# Fitting a nanobody to a Bacteroides transcriptional regulator

A protein surface that mixes oily side chains with charged and polar ones poses a chemical problem. A binder must cover the oily parts without crowding them, and replace the hydrogen bonds that polar groups give up when water leaves. Here the target is a transcriptional regulator from Bacteroides, possibly a single domain of it, and the binder is a nanobody. Each reported effect rests on a computer prediction, so neither structures nor outcomes are measured.

Target sequence: MDAIILQENIEGLLSLVRMLLPGGGSAGCVYLDDLSALQRSIHEKINDLYSQRGETPEQDATLCLAILQGYNVSMYANPEDEERKQAVLTRSLSLLDVLPPSLLKQQLSAVCHGMQELCEIN

Starting nanobody: DVQLVESGGGLVQPGGSLRLSCAYSGSTRRFKFLDWYRQAPGKERELVAGIKRIIFPNADSTNYADSVKGRFTISRDSAKNTVYLQMNSLKPEDTAVYYCNAKRSGGGQIIEYWGQGTQVTVSS

Computed backbone of the complex, before any changes:
Amino acid sequence: MDAIILQENIEGLLSLVRMLLPGGGSAGCVYLDDLSALQRSIHEKINDLYSQRGETPEQDATLCLAILQGYNVSMYANPEDEERKQAVLTRSLSLLDVLPPSLLKQQLSAVCHGMQELCEIN
Amino acid sequence: DVQLVESGGGLVQPGGSLRLSCAYSGSTRRFKFLDWYRQAPGKERELVAGIKRIIFPNADSTNYADSVKGRFTISRDSAKNTVYLQMNSLKPEDTAVYYCNAKRSGGGQIIEYWGQGTQVTVSS
């Protein structure tokens, strides 16, 4: 995928994620009819983006952050989605080793560490 | 074993209010998803409100059925292992058994728990 088109698709996923974050959606909440459609759209975008790689460490980190946040705000039952989430988490940890100090690095680090803690809890 | 116990149901007049509580025990883990469902006689069980734990930013996200918009509020108190449903401006169509539901993911599965339900009756 071209790097400009990839960036547009990453931002598309993040815009959907923001609707499910605290304070998202109309009047600060998401209603049930919209919730199902929104979760489906998030998973479709993750499916399209999972195999992509950013041209730079920064774009690749933004891609990973968007995918991890997509899983963070949604419910998934498919074992394939857990495998994908774990693969992206592993890739994100490697990117943290090479990213310079930045808001992006802080955000990716926070999501990665939060997801590791949830995976380790019974 | 995880246990969910609902309380706070009862008989109330139209326009009245109730607060439902769901206490959960038997797990040292916090649930990612805590939901209220309801089932009226002769109808399928429907999702009413949900509260999700979000890792970043570390806060809760809420969602509601369109039918309860502006009247019901879901909240939780993690220190008491309790989730609440504040129901205001109650209508006869809100009459149902209300169920607490908790979900988490683990090992590629969604693990789901249900309470026994509490009856809410809105009648004059």

Numbering runs sequentially along each chain and follows no antibody scheme. All mutations are in the binder, whose three binding loops are CDR1, CDR2 and CDR3. Each variant is built on, and compared with, the best design so far. The starting design has no reliable placement on the target.

## The three binding loops

Which way does binding move with R to Y at position 29 and I to H at position 55?

Prediction: Downward. These mutations put aromatic rings into CDR1 and CDR2. Neither the starting design nor the variant docks convincingly, so no contacts can explain the decline.

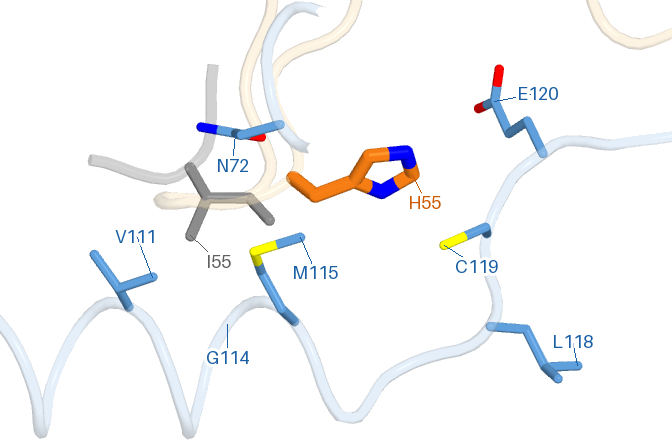
I to H at position 55 near target N72, G114 and L118, with the old side chain gray, the new one orange and target residues blue. Only one of the repeated predictions is pictured each time, with dashes for its possible hydrogen bonds; the description keeps to bonds found in a majority of the models.

Is binding lost with I to V at position 55?

Prediction: No, it is gained, and this becomes the best design so far. The binder now takes a definite position, with V55 resting against target G114 and L118 and its backbone hydrogen-bonding to target N72. Valine is one carbon smaller than isoleucine, which may let CDR2 settle closer to the helix.

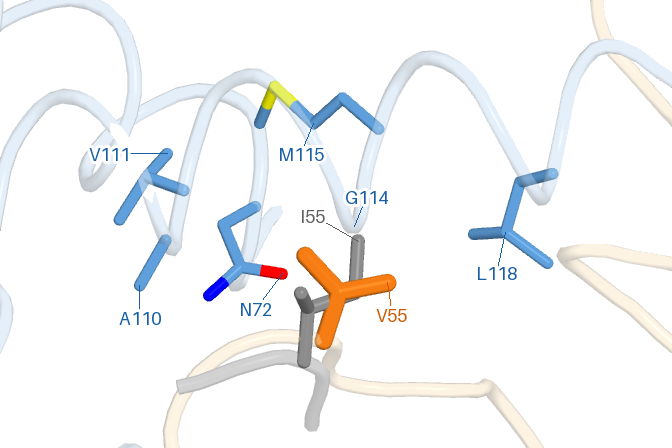
I to V at position 55, with target N72, G114 and L118.

What happens if we introduce G to R at position 108 and I to T at position 110?

Prediction: Binding decreases. In CDR3, G108 only grazes target E82, E83 and Q86, while I110 lies against target A77, N78, P79 and E82. Arginine might seem suited to those acidic neighbors, yet the variant's placement becomes uncertain. Added bulk at 108 or lost oily surface at 110 could be responsible.

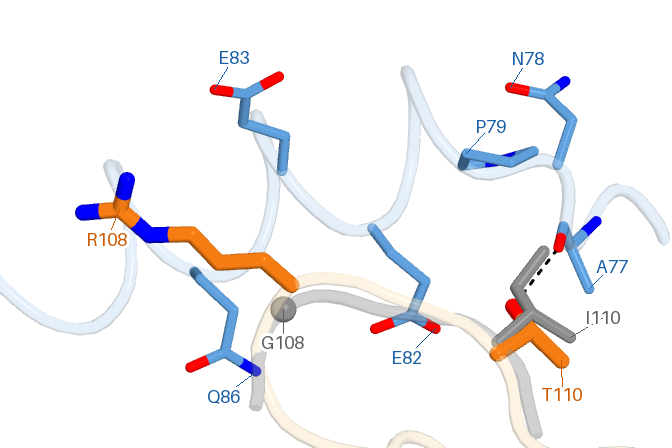
G to R at position 108 and I to T at position 110, with target A77, P79, E82 and E83.

Does G to I at position 108 make a better binder?

Prediction: No, a much worse one. This mutation alone leaves the model unable to place the binder reliably. Glycine permits backbone angles that branched isoleucine resists, so CDR3 may need flexibility or compactness here.

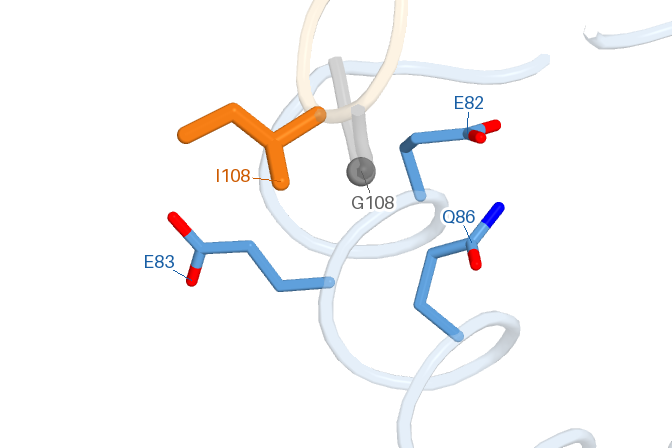
G to I at position 108, with target E82, E83 and Q86.

Is V to R at position 55, with S to M at position 105, worth synthesizing for tighter binding?

Prediction: No, it probably binds worse, and its placement is uncertain. Arginine brings a long, charged chain to the spot where valine meets target G114 and L118. In CDR3, methionine removes the hydroxyl that serine offers for hydrogen bonds to target E82 and K85. Either could hurt.

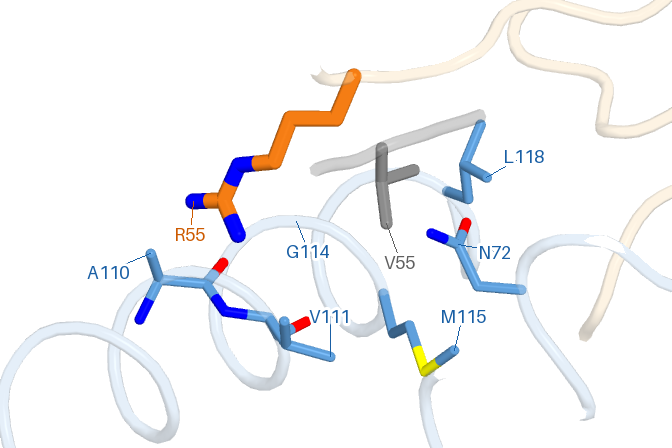
V to R at position 55, with the variant laid onto the earlier design's pose near target N72, G114 and L118.

A colleague thinks F to N at position 33 weakens binding. Is that so?

Prediction: Yes, binding is weaker. The CDR1 phenylalanine covers the target loop from S74 to A77, including M75. Small, polar asparagine probably cannot replace that nonpolar surface, and no dependable docking remains.

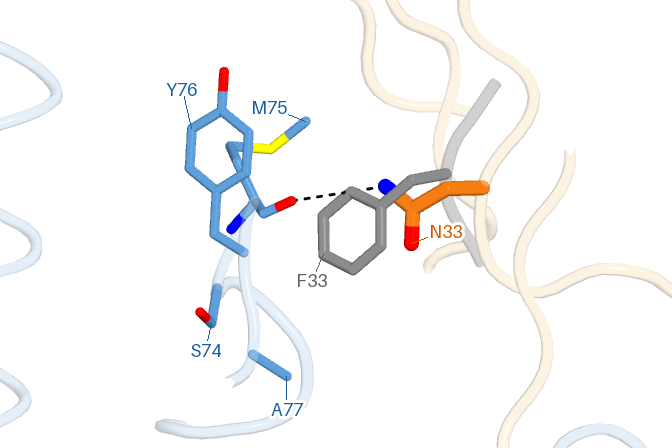
F to N at position 33, with target S74, M75, Y76 and A77.

## Around the target's Q69 and K85

In which direction does binding change with F to L at position 56 and S to E at position 105?

Prediction: Upward, and both mutations are carried forward. In CDR2, L56 keeps the backbone hydrogen bonds to target Q69 and N72, and its packing moves from target A110 and V111 to Q69, Q107 and V111. E105 trades serine's hydrogen bonds for a salt bridge with target K85, lies against target M75 and Y76, and hydrogen-bonds to the latter's side chain and backbone.

The binder also shifts, so that its R29 pairs with target E117 and its R30 hydrogen-bonds to target N122, although a few other contacts disappear. The new charge pairs are a plausible benefit, but neither mutation can be credited alone.

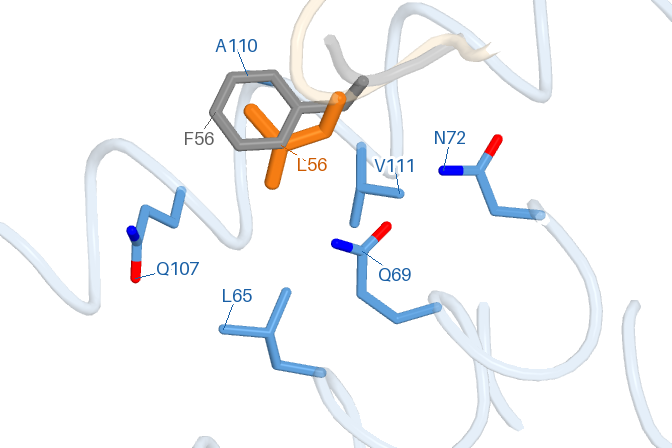
F to L at position 56, with target Q69, N72, Q107 and V111.

Is binding lost with L to W at position 56?

Prediction: No, it is about the same, so leucine stays. Tryptophan keeps both backbone hydrogen bonds and lies against target A110 and V111. Meanwhile, binder E105 loses its hold on target Y76 and approaches the like-charged target E82. The site appears to have room for a large ring, though losses elsewhere may offset any benefit.

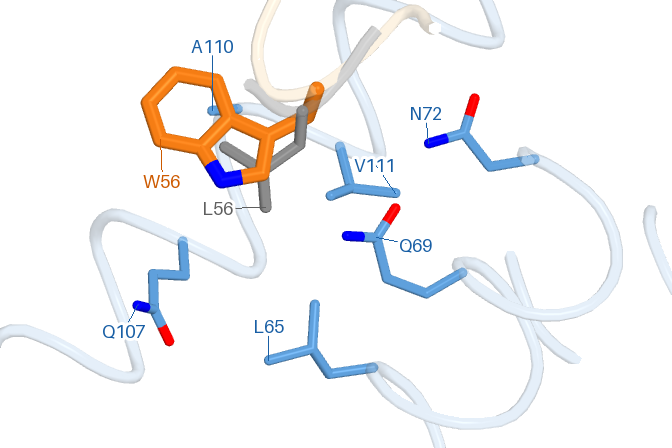
L to W at position 56, with target Q69, N72, A110 and V111.

## The target's M75 loop and neighboring surfaces

Suppose we introduce F to W at position 33 and G to H at position 108. What happens?

Prediction: Binding decreases sharply. In the best design so far, F33 touches target M75, and G108 makes a backbone-to-backbone hydrogen bond with target N78. Enlarging both leaves no trustworthy placement. This fits a need for glycine at 108, but tryptophan could contribute too.

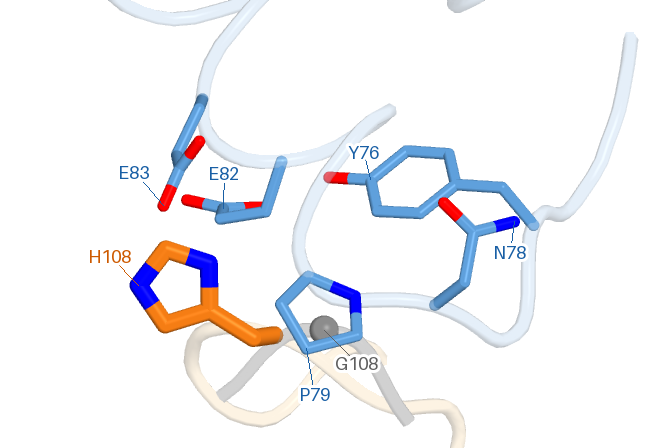
G to H at position 108, with the variant laid onto the earlier design's pose near target N78, P79 and E82.

Do R to F at position 29 and K to R at position 32 improve the binder?

Prediction: No, they make it worse. Phenylalanine cannot keep the salt bridge to target E117 and finds no lasting partner. K32 hydrogen-bonds to the backbone of target Y71 and S74, whereas R32 bonds to target N72 instead. The binder shifts, and its R30 lets go of target N122. Arginine preserves lysine's charge, but evidently not its contacts.

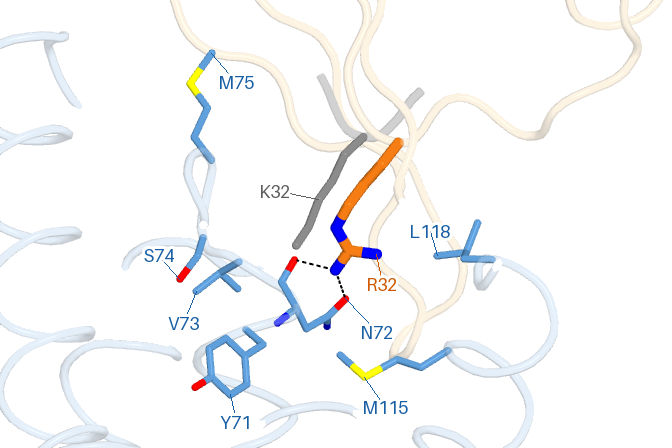
K to R at position 32, with target Y71, N72, S74 and M75.

For tighter binding, is F to T at position 33 worth making?

Prediction: No, it probably binds worse. Threonine hardly reaches target M75, and binder R29 and R30 lose their links to target E117 and N122. Together with the asparagine result, this suggests that phenylalanine's bulk helps seat CDR1.

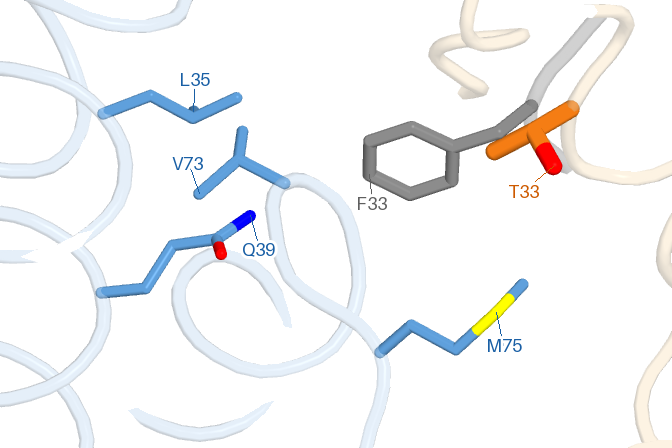
F to T at position 33, with target V73 and M75.

Is a colleague right to expect poorer binding from R to L at position 30?

Prediction: Yes, binding is poorer. Arginine hydrogen-bonds to target N122 through both side chain and backbone, while leucine merely brushes target L118. The salt bridge from binder R29 and the backbone bond from binder G108 also vanish, so R30 may steady more than its own surroundings.

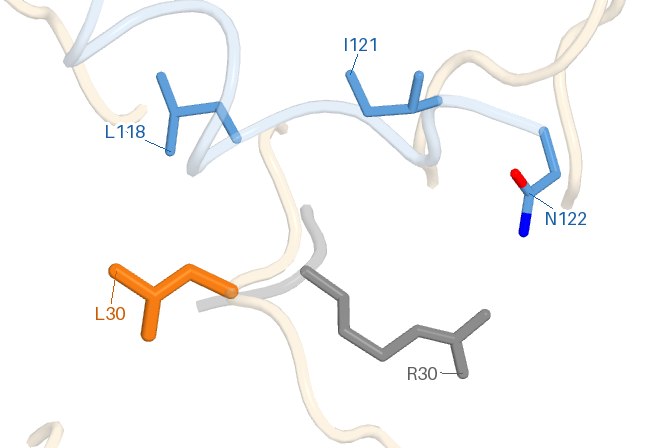
R to L at position 30, with target L118, I121 and N122.

Which way does binding go with R to Y at position 104 and G to Y at position 108?

Prediction: Steeply downward. In CDR3, R104 lightly touches target M75 and N122, but Y104 holds no stable contact. Y108 gives up the backbone bond to target N78 and only skims target P79, E82 and E83. New framework contacts appear, while CDR1 loses target E117 and N122. Replacing G108 is again a suspect, though position 104 may share the blame.

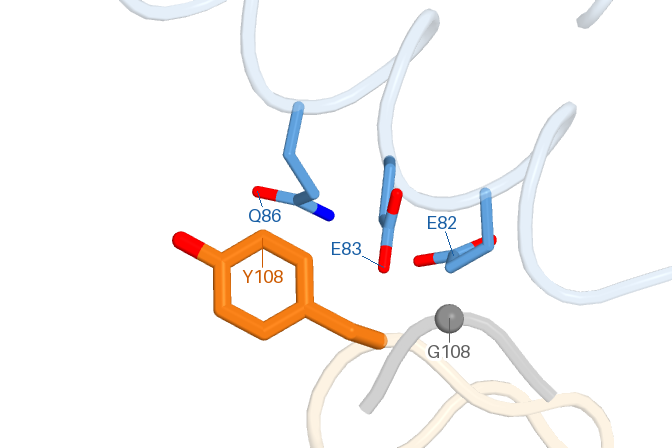
G to Y at position 108, with the old binder laid onto the new pose near target E82, E83 and Q86.

Is binding lost with F to L at position 33 and P to R at position 57?

Prediction: Yes, it declines greatly, and the docking becomes unreliable. Leucine removes the ring that touches target M75, while arginine puts a charge where the CDR2 proline meets target P22. The two effects cannot be separated.

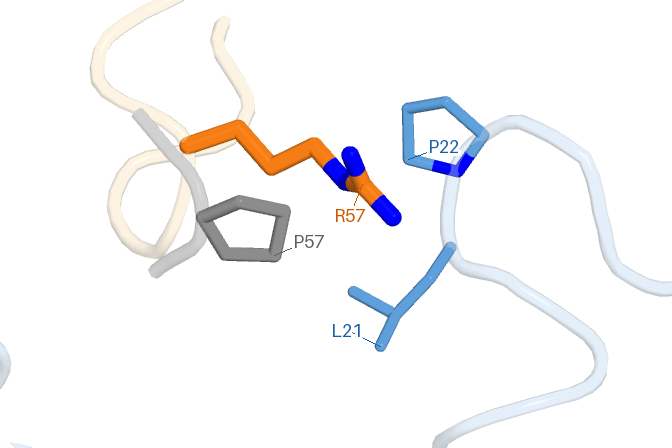
P to R at position 57, with target L21 and P22.

What should we expect from I to W at position 110?

Prediction: Binding decreases markedly. Isoleucine fits against target M75, Y76 and A77, but with tryptophan the model finds no convincing arrangement. Both residues are hydrophobic, so size or shape is the likelier problem.

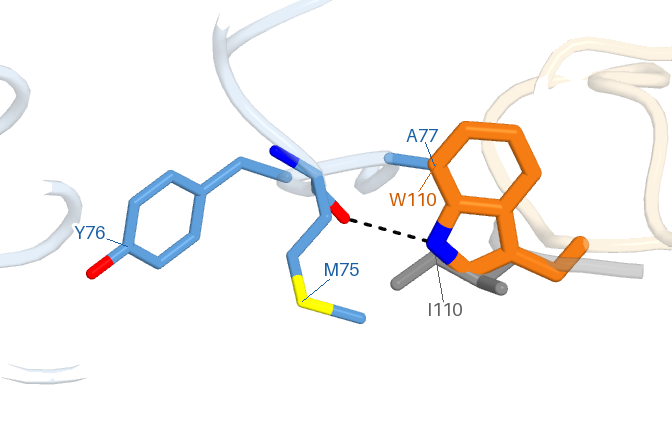
I to W at position 110, with target M75, Y76 and A77.

## Around the target's V73 and L118

Do K to L at position 52 and L to W at position 56 make a better binder?

Prediction: Yes, they do, and both are kept. In CDR2, K52 touches target L20 and V73, while L52 touches only V73. W56 retains the backbone bonds to target Q69 and N72 and covers target Q107, A110 and V111. Binder Y64, in the framework, gains a backbone bond to target V30, while binder E105 loses one hydrogen bond to target Y76.

Tryptophan alone made little difference, which points to leucine or to the combination. Removing a charge from oily surroundings is a reasonable explanation.

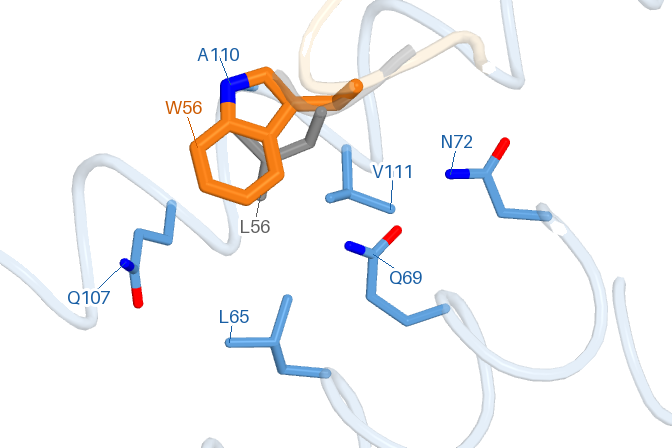
L to W at position 56, with target Q69, N72, Q107, A110 and V111.

Is P to L at position 57 worth synthesizing for tighter binding?

Prediction: Yes, likely worth it, and it becomes the best design so far. Proline only grazes target L21, and leucine has no persistent target contact, so direct packing does not explain the gain. Removing proline's rigid ring may let CDR2 resettle. Binder R53 gains a backbone bond to target N72 as W56 loses its own, V55 presses against that same asparagine, and binder K32 moves its packing from target M75 to L118.

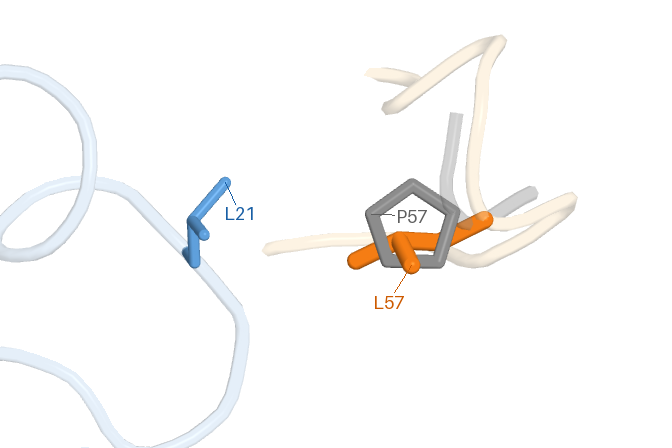
P to L at position 57, with target L21.

Would R to D at position 104 bind more poorly, as a colleague suspects?

Prediction: Yes, it would. R104 now lies against target N122 and hydrogen-bonds to it, whereas the shorter, oppositely charged aspartate only just reaches target L118. Binder R30 takes over the salt bridge to target E117 from R29, but loses its packing on target I121 and its backbone bond to N122. Arginine's reach and hydrogen-bond donors probably matter here.

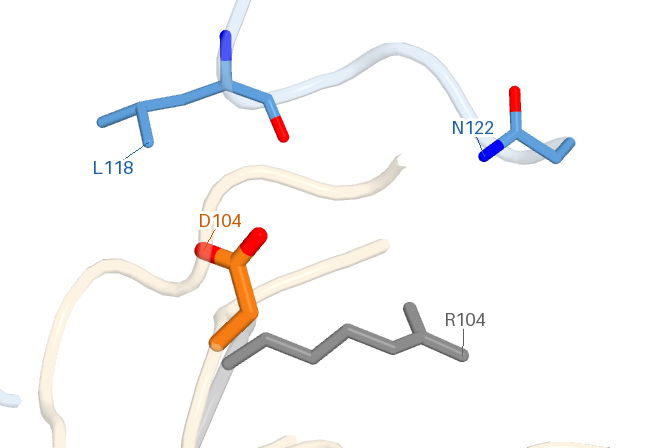
R to D at position 104, with target L118 and N122.

## The whole interface

The best design overall carries five changes from the start: K to L at position 52, I to V at 55, F to W at 56, P to L at 57 and S to E at 105. It is predicted to bind far better than the starting nanobody, with a confidently modelled interface.

Final nanobody: DVQLVESGGGLVQPGGSLRLSCAYSGSTRRFKFLDWYRQAPGKERELVAGILRIVWLNADSTNYADSVKGRFTISRDSAKNTVYLQMNSLKPEDTAVYYCNAKREGGGQIIEYWGQGTQVTVSS

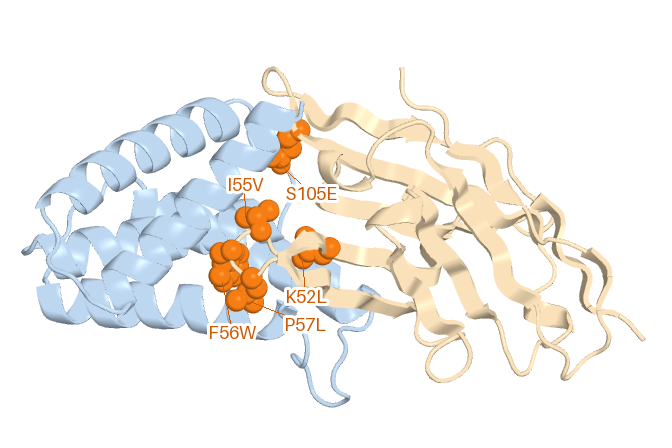
The whole final complex, with the target pale blue, the binder pale orange and side chains that differ from the start shown as orange spheres.

The predictions favor a hydrophobic CDR2: leucine at 52 against target V73, compact valine at 55 against target G114 and M115, and tryptophan at 56 among target V17, L21, V73, A110 and V111, although that ring brings no gain by itself. Leucine is preferred to proline at 57, apparently indirectly. The binder's backbone at 53 and 55 hydrogen-bonds to target N72, and framework Y64 pairs with the backbone of target V30 and L32.

Around this core, the predictions favor long, charged side chains. Binder R29 and E105 form salt bridges with target E117 and K85, R30 and R104 bond to target N122, and K32 reaches the backbone of target Y71 and S74. Target M75 is best covered by binder F33 and I110.

The changes to avoid, as modelled, are small polar residues at 33, leucine at 30, aspartate at 104, tryptophan at 110 and bulky replacements for glycine at 108.